The target is the bacterial ribonuclease VapC.

Target sequence: MVRYWDTSAVVPLVIDEPETARAKRLADEDPAIAAWWATRTECISALARLRRDGKINSEDEARTRRLLLQLAGQWTEIAPGRRLRERAERLLAVHPLRAADAFQVAAALLWARGKTAGRGFVSFDDRLRKAAAREGFDVLPENGPA

Starting binder sequence: RRELTLYVDGVDFRSRNPEAMRAQLVQLFPDGNYSGLRSPDDEDDDDEDDEERAARGEAALERFLRELEAQ

Predicted structure:
């Protein structure tokens, strides 16, 4: 079964983080990922920040970027468009989200074709998890960030 | 590998993985009603009934599956 994954869920698949074991378990259960068009770039931004902060070196950054691009090549990617932009704008009226987060929820909603019951939304971001739950998604993992 | 595209309810779903796209089709259309599926060149027709929308969706599906096999 395909699940929607936001940036907070994809990063632990390629960078060793506290969430990595849970993220990898979810990917092993259902390896098909749906993701927003900008998620790849958001992950690259997170990686670049780790490099600038001195938390990884250039060799680790290059290796991790290659893994990320290989993973992204296998996704079902939800592309930008007018419907998605308008949806994101409506979500901002009812959820306390940043614009980038509203695009994540909007992409997931269009991916679900308005039928969110039984559809998985994988996230470790508290605001995105709450918004997705309010929209009716099954938010995974059930016990999000500690 | 070439990027494949599905147009579902006016939204582009894209992948370079044929198996991911096939899995997506199954999940998006579990009842076999393809009324939301379109080819890139399809025109909107607000007067279509449900049967006509489903028939156009099935034609779009057949075109997409041929593109998938051409990978």
């Amino acid at each position: 079964m395909v699940r929607y994954w936001d940036t907070s869920a994809v990063v632990p698949l390629v960078i060793d983080e506290p969430e990595t074991a849970r993220a990898k378990r979810l990917a092993d259960e259902d390896p098909a990922i749906a993701a927003w068009w900008a998620t790849r770039t958001e992950c690259i931004s997170a990686l670049a920040r780790l490099r600038r902060d001195g938390k990884i070196n250039s060799e680790d950054e290059a290796r991790t970027r290659r893994l990320l691009l290989q993973l992204a090549g296998q996704w079902t990617e939800i592309a930008p468009g007018r419907r998605l932009r308008e949806r994101a704008e409506r979500l901002l009226a009812v959820h306390p989200l940043r614009a980038a987060d509203a695009f994540q929820v909007a992409a997931a909603l269009l991916w679900a074709r308005g039928k969110t019951a039984g559809r998985g939304f994988v996230s470790f971001d508290d605001r995105l998890r709450k918004a997705a739950a309010r929209e009716g998604f099954d938010v995974l993992p059930e016990n999000g960030p500690a | 590998r070439r990027e494949l595209t599905l147009y579902v309810d006016g939204v582009d779903f894209r992948s370079r993985n044929p198996e991911a796209m096939r899995a997506q089709l199954v999940q998006l259309f579990p009842d076999g009603n393809y009324s939301g599926l379109r080819s890139p060149d399809d025109e909107d027709d607000d007067d279509e009934d449900d049967e006509e929308r489903a028939a156009r969706g099935e034609a779009a599906l057949e075109r997409f599956l041929r593109e998938l096999e051409a990978q």

All structures and binding effects here are computed, and only experiments could confirm them.

## Round 1: Asp9 to Glu

The starting binder is the first template, the design on which mutations are made. Its loop residue Asp9 forms a salt bridge with target Arg113 and a backbone hydrogen bond to target Arg83. Lengthening it to Glu leaves predicted binding about the same, and the template stays. The Arg83 bond survives while the salt bridge goes, suggesting that this charge pair is dispensable.

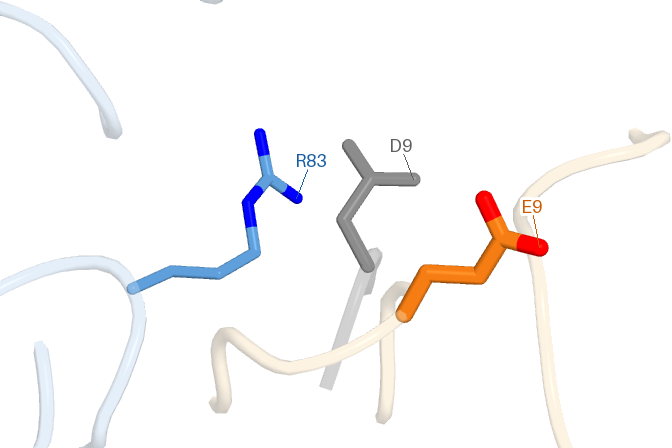
Binder Asp9 to Glu near target Arg83, with the old binder laid onto the new pose, the old side chain gray, the new one orange and target residues blue. Dashes in these pictures mark polar contacts in a single prediction; the description keeps to bonds found in a majority of the models.

## Round 2: Asp12 to Gly

Asp12, in the binder's second strand, pairs backbone to backbone with target Ala79. Gly makes no appreciable difference to predicted binding and is not kept. The pairing persists, as it needs no side chain, and binder Arg14 gains a salt bridge with target Glu77.

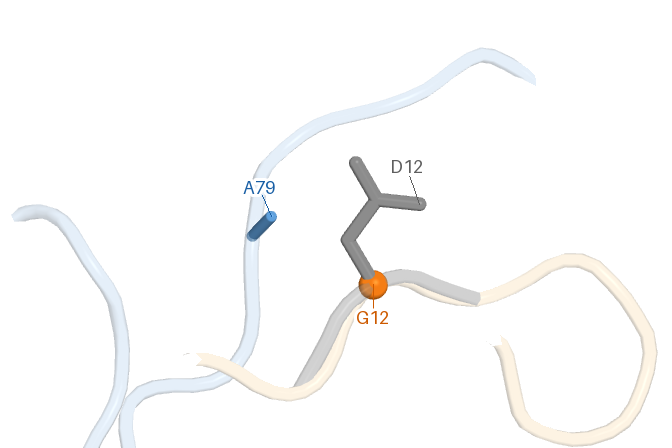
Binder Asp12 to Gly beside target Ala79.

## Round 3: Met21 to Leu

Met21, in the binder's first helix, only grazes target Thr76. Leu is predicted to strengthen binding and enters the template. It touches Thr76 just as lightly, so its own contacts do not explain the gain. Elsewhere, binder Arg16 gains a backbone hydrogen bond with target Gly73, and the Asp9 salt bridge lapses. The less flexible Leu may help seat the helix.

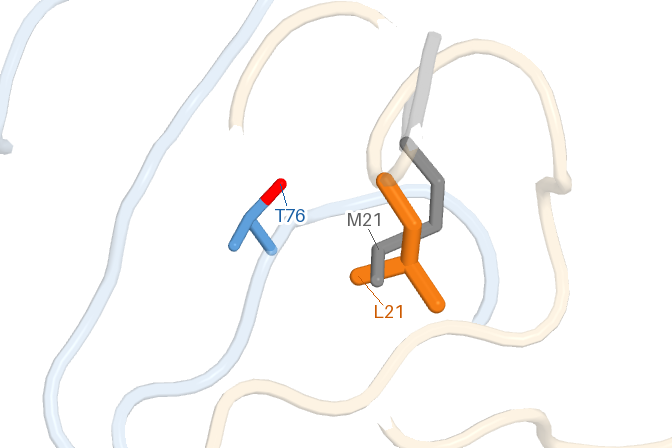
Binder Met21 to Leu near target Thr76.

## Round 4: Ser15 to Pro

Ser15, in the binder's second strand, hydrogen-bonds to the backbone of target Trp75. Pro brings a predicted loss and is dropped. It merely brushes target Trp75 and Thr76, and binder Phe13 and Asn17 lose some packing. With neither a hydroxyl nor a backbone NH, Pro probably cannot secure this end of the strand.

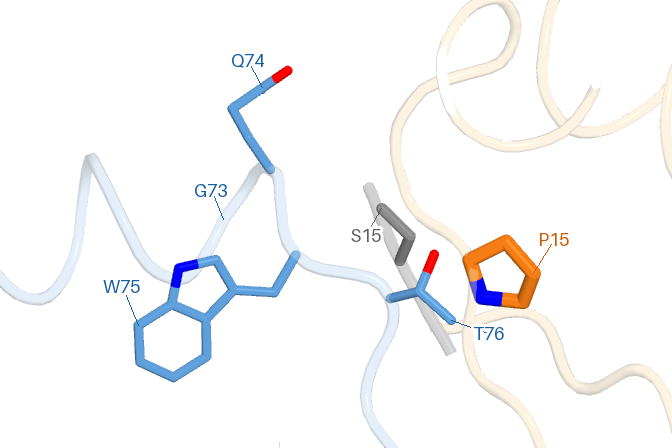
Binder Ser15 to Pro with target Gly73, Gln74, Trp75 and Thr76.

## Round 5: Phe29 to Asn

Phe29, in a binder loop, makes only light contact with target Arg113 in the template. Asn is predicted to weaken binding greatly and is discarded. It finds no lasting contact with the target. So large an effect from so light a contact suggests that the ring also supports the binder's own structure.

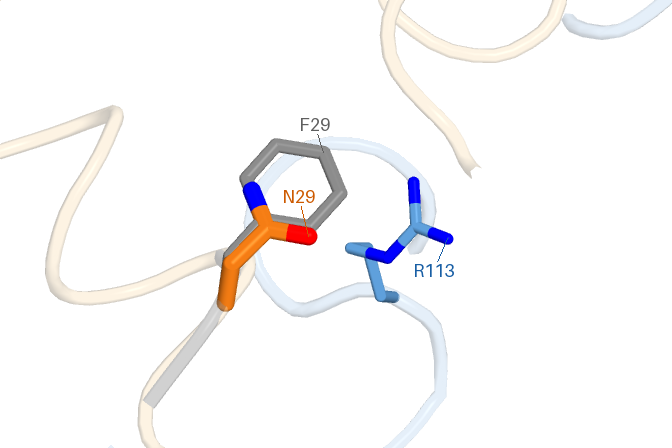
Binder Phe29 to Asn near target Arg113.

## Round 6: Ser15 to Trp

The binder serine that bonds to the backbone of target Trp75 now becomes a bulky Trp. A large predicted loss follows, so Ser stays. The new residue packs on and hydrogen-bonds to target Thr76, but the Trp75 bond is gone. Added surface apparently cannot replace that polar link.

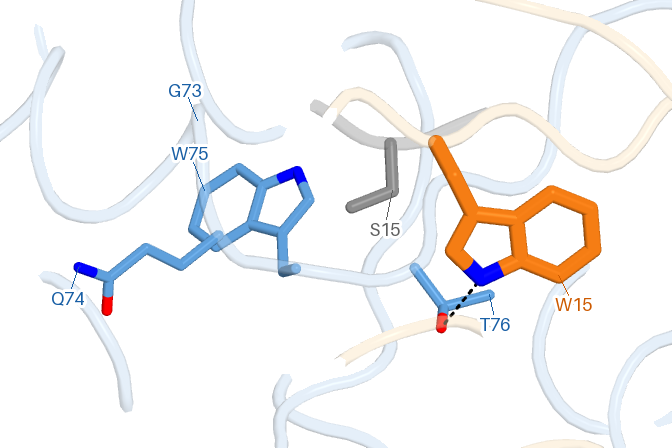
Binder Ser15 to Trp with target Gly73, Gln74, Trp75 and Thr76.

## Round 7: Gln27 to Ala

Gln27, in the binder's first helix, rests against target Val2 and Arg119. With Ala, predicted binding is essentially unchanged, and the template keeps Gln. Ala retains only a faint contact with Arg119, so the longer side chain seems to contribute little in this setting.

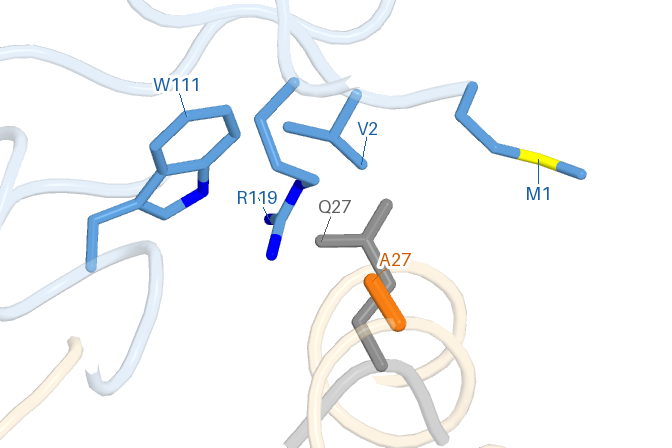
Binder Gln27 to Ala with target Met1, Val2, Trp111 and Arg119.

## Round 8: Ser35 to Thr

Binder loop residue Ser35 just reaches target Arg113. Thr is predicted to be neutral and is not adopted. Its contact is equally marginal, so the extra methyl group probably has nothing to pack against.

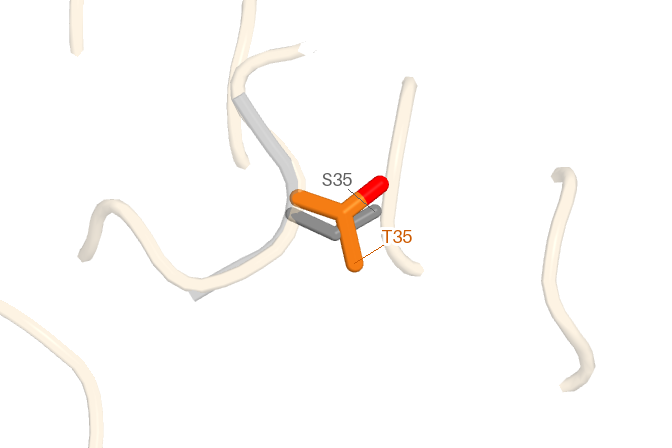
Binder Ser35 to Thr, with no target residue close enough to be drawn.

## Round 9: Ala20 to Ser

Ala20, in the binder's first helix, lightly touches target Gln74 and Thr76. Predicted binding holds level with Ser, and Ala remains. Ser hydrogen-bonds to both the backbone and side chain of Thr76, while binder Arg16 loses its bond to target Gly73. The new bonds may only repay the cost of taking a hydroxyl out of water.

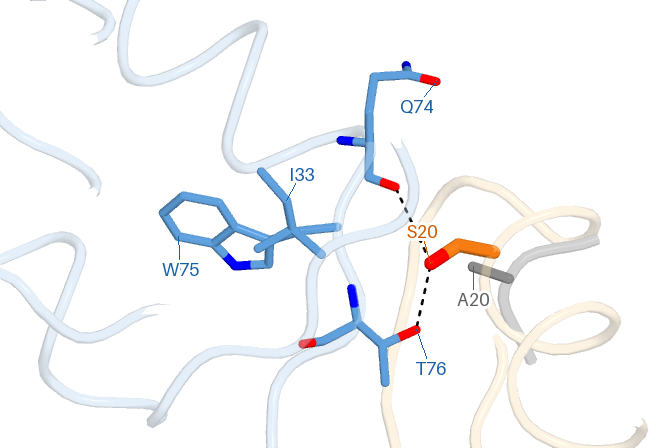
Binder Ala20 to Ser with target Ile33, Gln74, Trp75 and Thr76.

## Round 10: Ser15 to Ala

This mutation removes just the hydroxyl from binder Ser15, the partner of target Trp75's backbone. It is predicted to weaken binding sharply and is set aside. Ala only skims target Trp75 and Thr76. Pro, Trp and Ala differ widely in shape, yet all lose the Trp75 bond, making the missing hydroxyl the likeliest common cause.

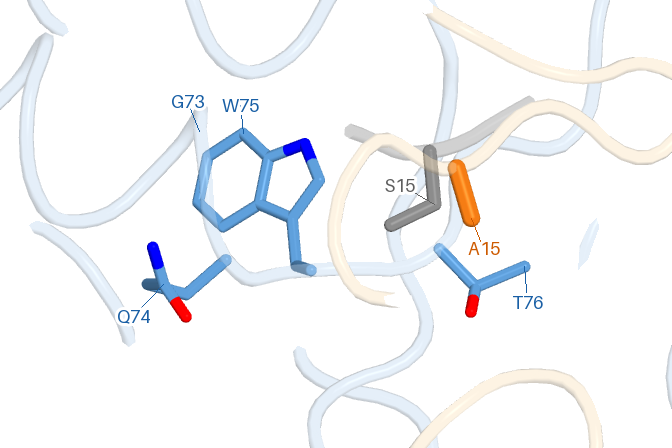
Binder Ser15 to Ala with target Gly73, Gln74, Trp75 and Thr76.

## Round 11: Gly10 to Ser

Gly10, in the loop joining the binder's first two strands, sits at the fringe of target Arg83. Ser produces a large predicted loss, and Gly stays. The variant cannot be placed reliably on the target, so there are no contacts to interpret. The turn may need backbone angles that only glycine adopts easily.

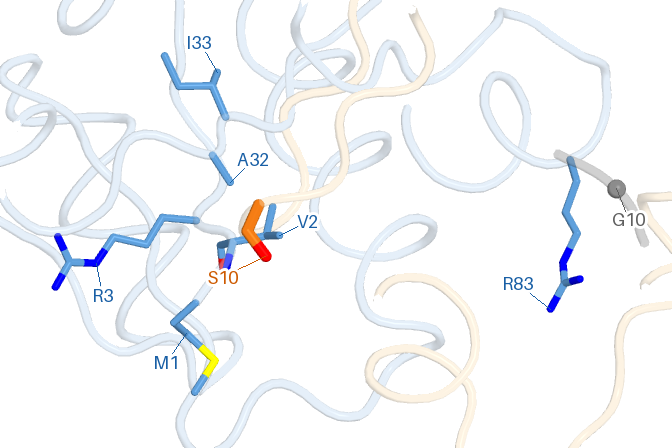
Binder Gly10 to Ser, with the variant laid onto the template's pose and target Met1, Val2, Arg3, Ala32, Ile33 and Arg83 drawn.

## Round 12: Arg14 to Tyr

Arg14, in the binder's second strand, pairs with the backbone of target Glu77 and packs on target Ala79. Tyr is predicted to weaken binding substantially and is not carried forward. It keeps both contacts and adds packing and a hydrogen bond with Glu77, so the contacts do not account for the loss. Removing a positive charge beside that acidic residue may be responsible.

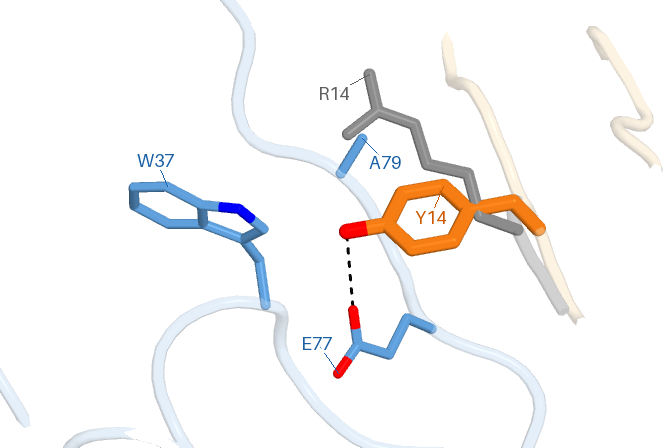
Binder Arg14 to Tyr with target Trp37, Glu77 and Ala79.

## Round 13: Phe29 to Met

Binder Phe29, in glancing contact with target Arg113, is exchanged for a flexible hydrophobic residue. The result is a large predicted loss, and Phe remains. Met packs on Arg113, but binder Ser15 and Arg16 lose their bonds to target Trp75 and Gly73. Taken with Asn, this suggests that the position needs the ring's shape as well as its hydrophobicity.

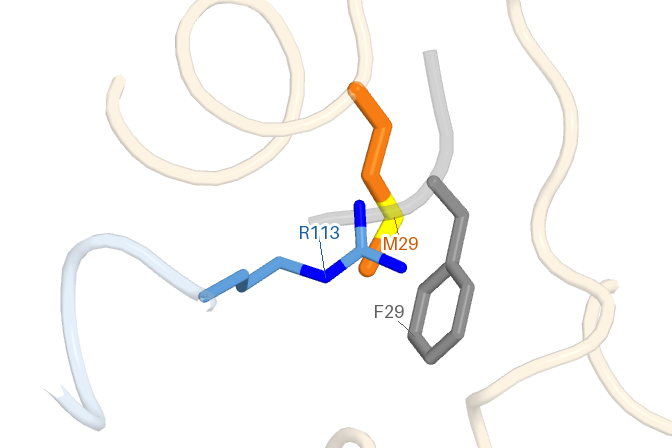
Binder Phe29 to Met near target Arg113.

## Round 14: Gln24 to Met

Gln24, in the binder's first helix, packs on target Thr76 and hydrogen-bonds to the backbone and side chain of target Trp111. Met gives a predicted gain and joins Leu21 in the template. It trades those hydrogen bonds for packing on Trp111 and keeps the Thr76 contact, while binder Gln27 picks up a hydrogen bond to Trp111. A nonpolar chain probably suits the space beside the indole ring better than an amide.

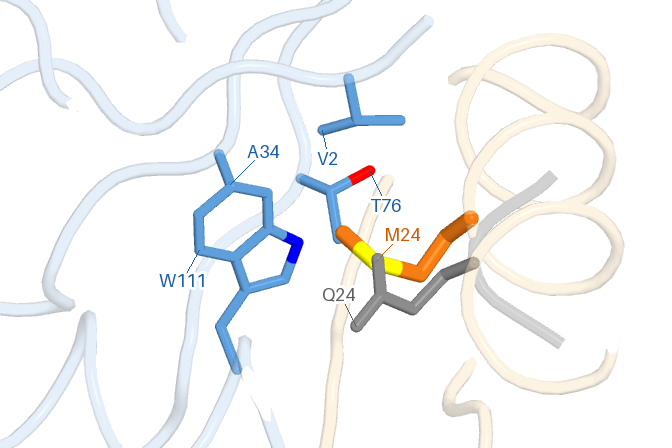
Binder Gln24 to Met with target Val2, Ala34, Thr76 and Trp111.

## Round 15: Gln27 to Ala

With Met24 one helical turn away, binder Gln27 now packs on target Val2, Trp111 and Arg119, and hydrogen-bonds to Trp111 and the Val2 backbone. Ala is predicted to strengthen binding and is carried forward. It packs on Val2 and forms a backbone hydrogen bond to Arg119, while binder Met24 reaches target Ala34. The smaller residue may let the helix settle closer. This mutation was neutral in round 7, so its benefit appears to depend on Met24.

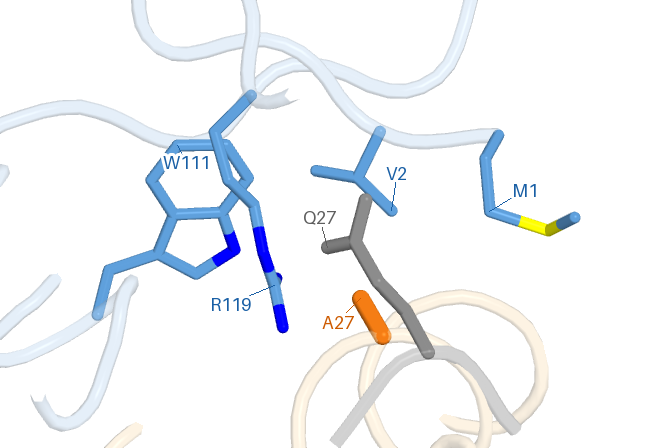
Binder Gln27 to Ala in the Met24 template, with target Met1, Val2, Trp111 and Arg119.

## Round 16: Arg16 to Lys

Binder loop residue Arg16 makes only a passing contact with target Gly73 in this template. Lys shows no clear predicted gain or loss, and Arg is retained. The contact stays faint, and either basic residue seems to serve at this edge.

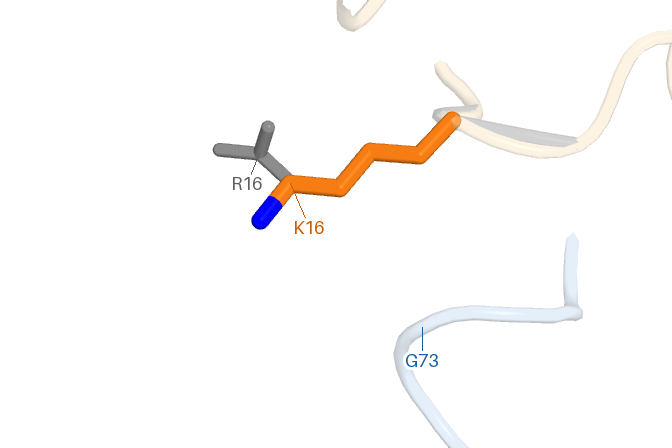
Binder Arg16 to Lys near target Gly73.

## The final design

The best design is the round 15 template, carrying Met21 to Leu, Gln24 to Met and Gln27 to Ala. It shows a large predicted gain over the start, and its interface is modelled with confidence.

Final binder sequence: RRELTLYVDGVDFRSRNPEALRAMLVALFPDGNYSGLRSPDDEDDDDEDDEERAARGEAALERFLRELEAQ

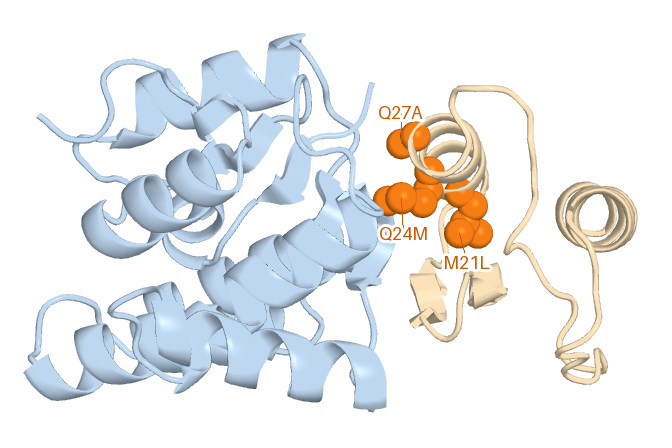
The final complex, with the target pale blue, the binder pale orange and the side chains that differ from the start as orange spheres.

## What this target wants

The predictions favor a binder strand laid along target Trp75 to Ala79, paired through the backbones of binder positions 12 and 14. They favor Ser15 for its hydroxyl, Arg14 over Tyr, and Gly10 in the preceding turn. In the final model, binder Val11 packs on target Arg83 and Leu110, Phe13 on Ile78 and Trp111, and Leu28 on Trp111 and Arg113. Binder Asn17 bonds to target Gln74, and Asp31 pairs with target Lys115. None of these five positions was varied.

On the binder's first helix, the predictions favor nonpolar side chains: Leu21, Met24 against target Ala34, Thr76 and Trp111, and, once Met24 is present, a small Ala27 against target Val2. They also favor keeping the Phe29 ring in the following loop. Binder positions 9, 12, 16, 20 and 35 tolerate the substitutions tried.

The changes to avoid, by these predictions, are removing the Ser15 hydroxyl, adding a side chain at Gly10, and replacing Arg14 or Phe29 for the sake of extra contacts. Here, more hydrogen bonds are a poor guide to stronger predicted binding.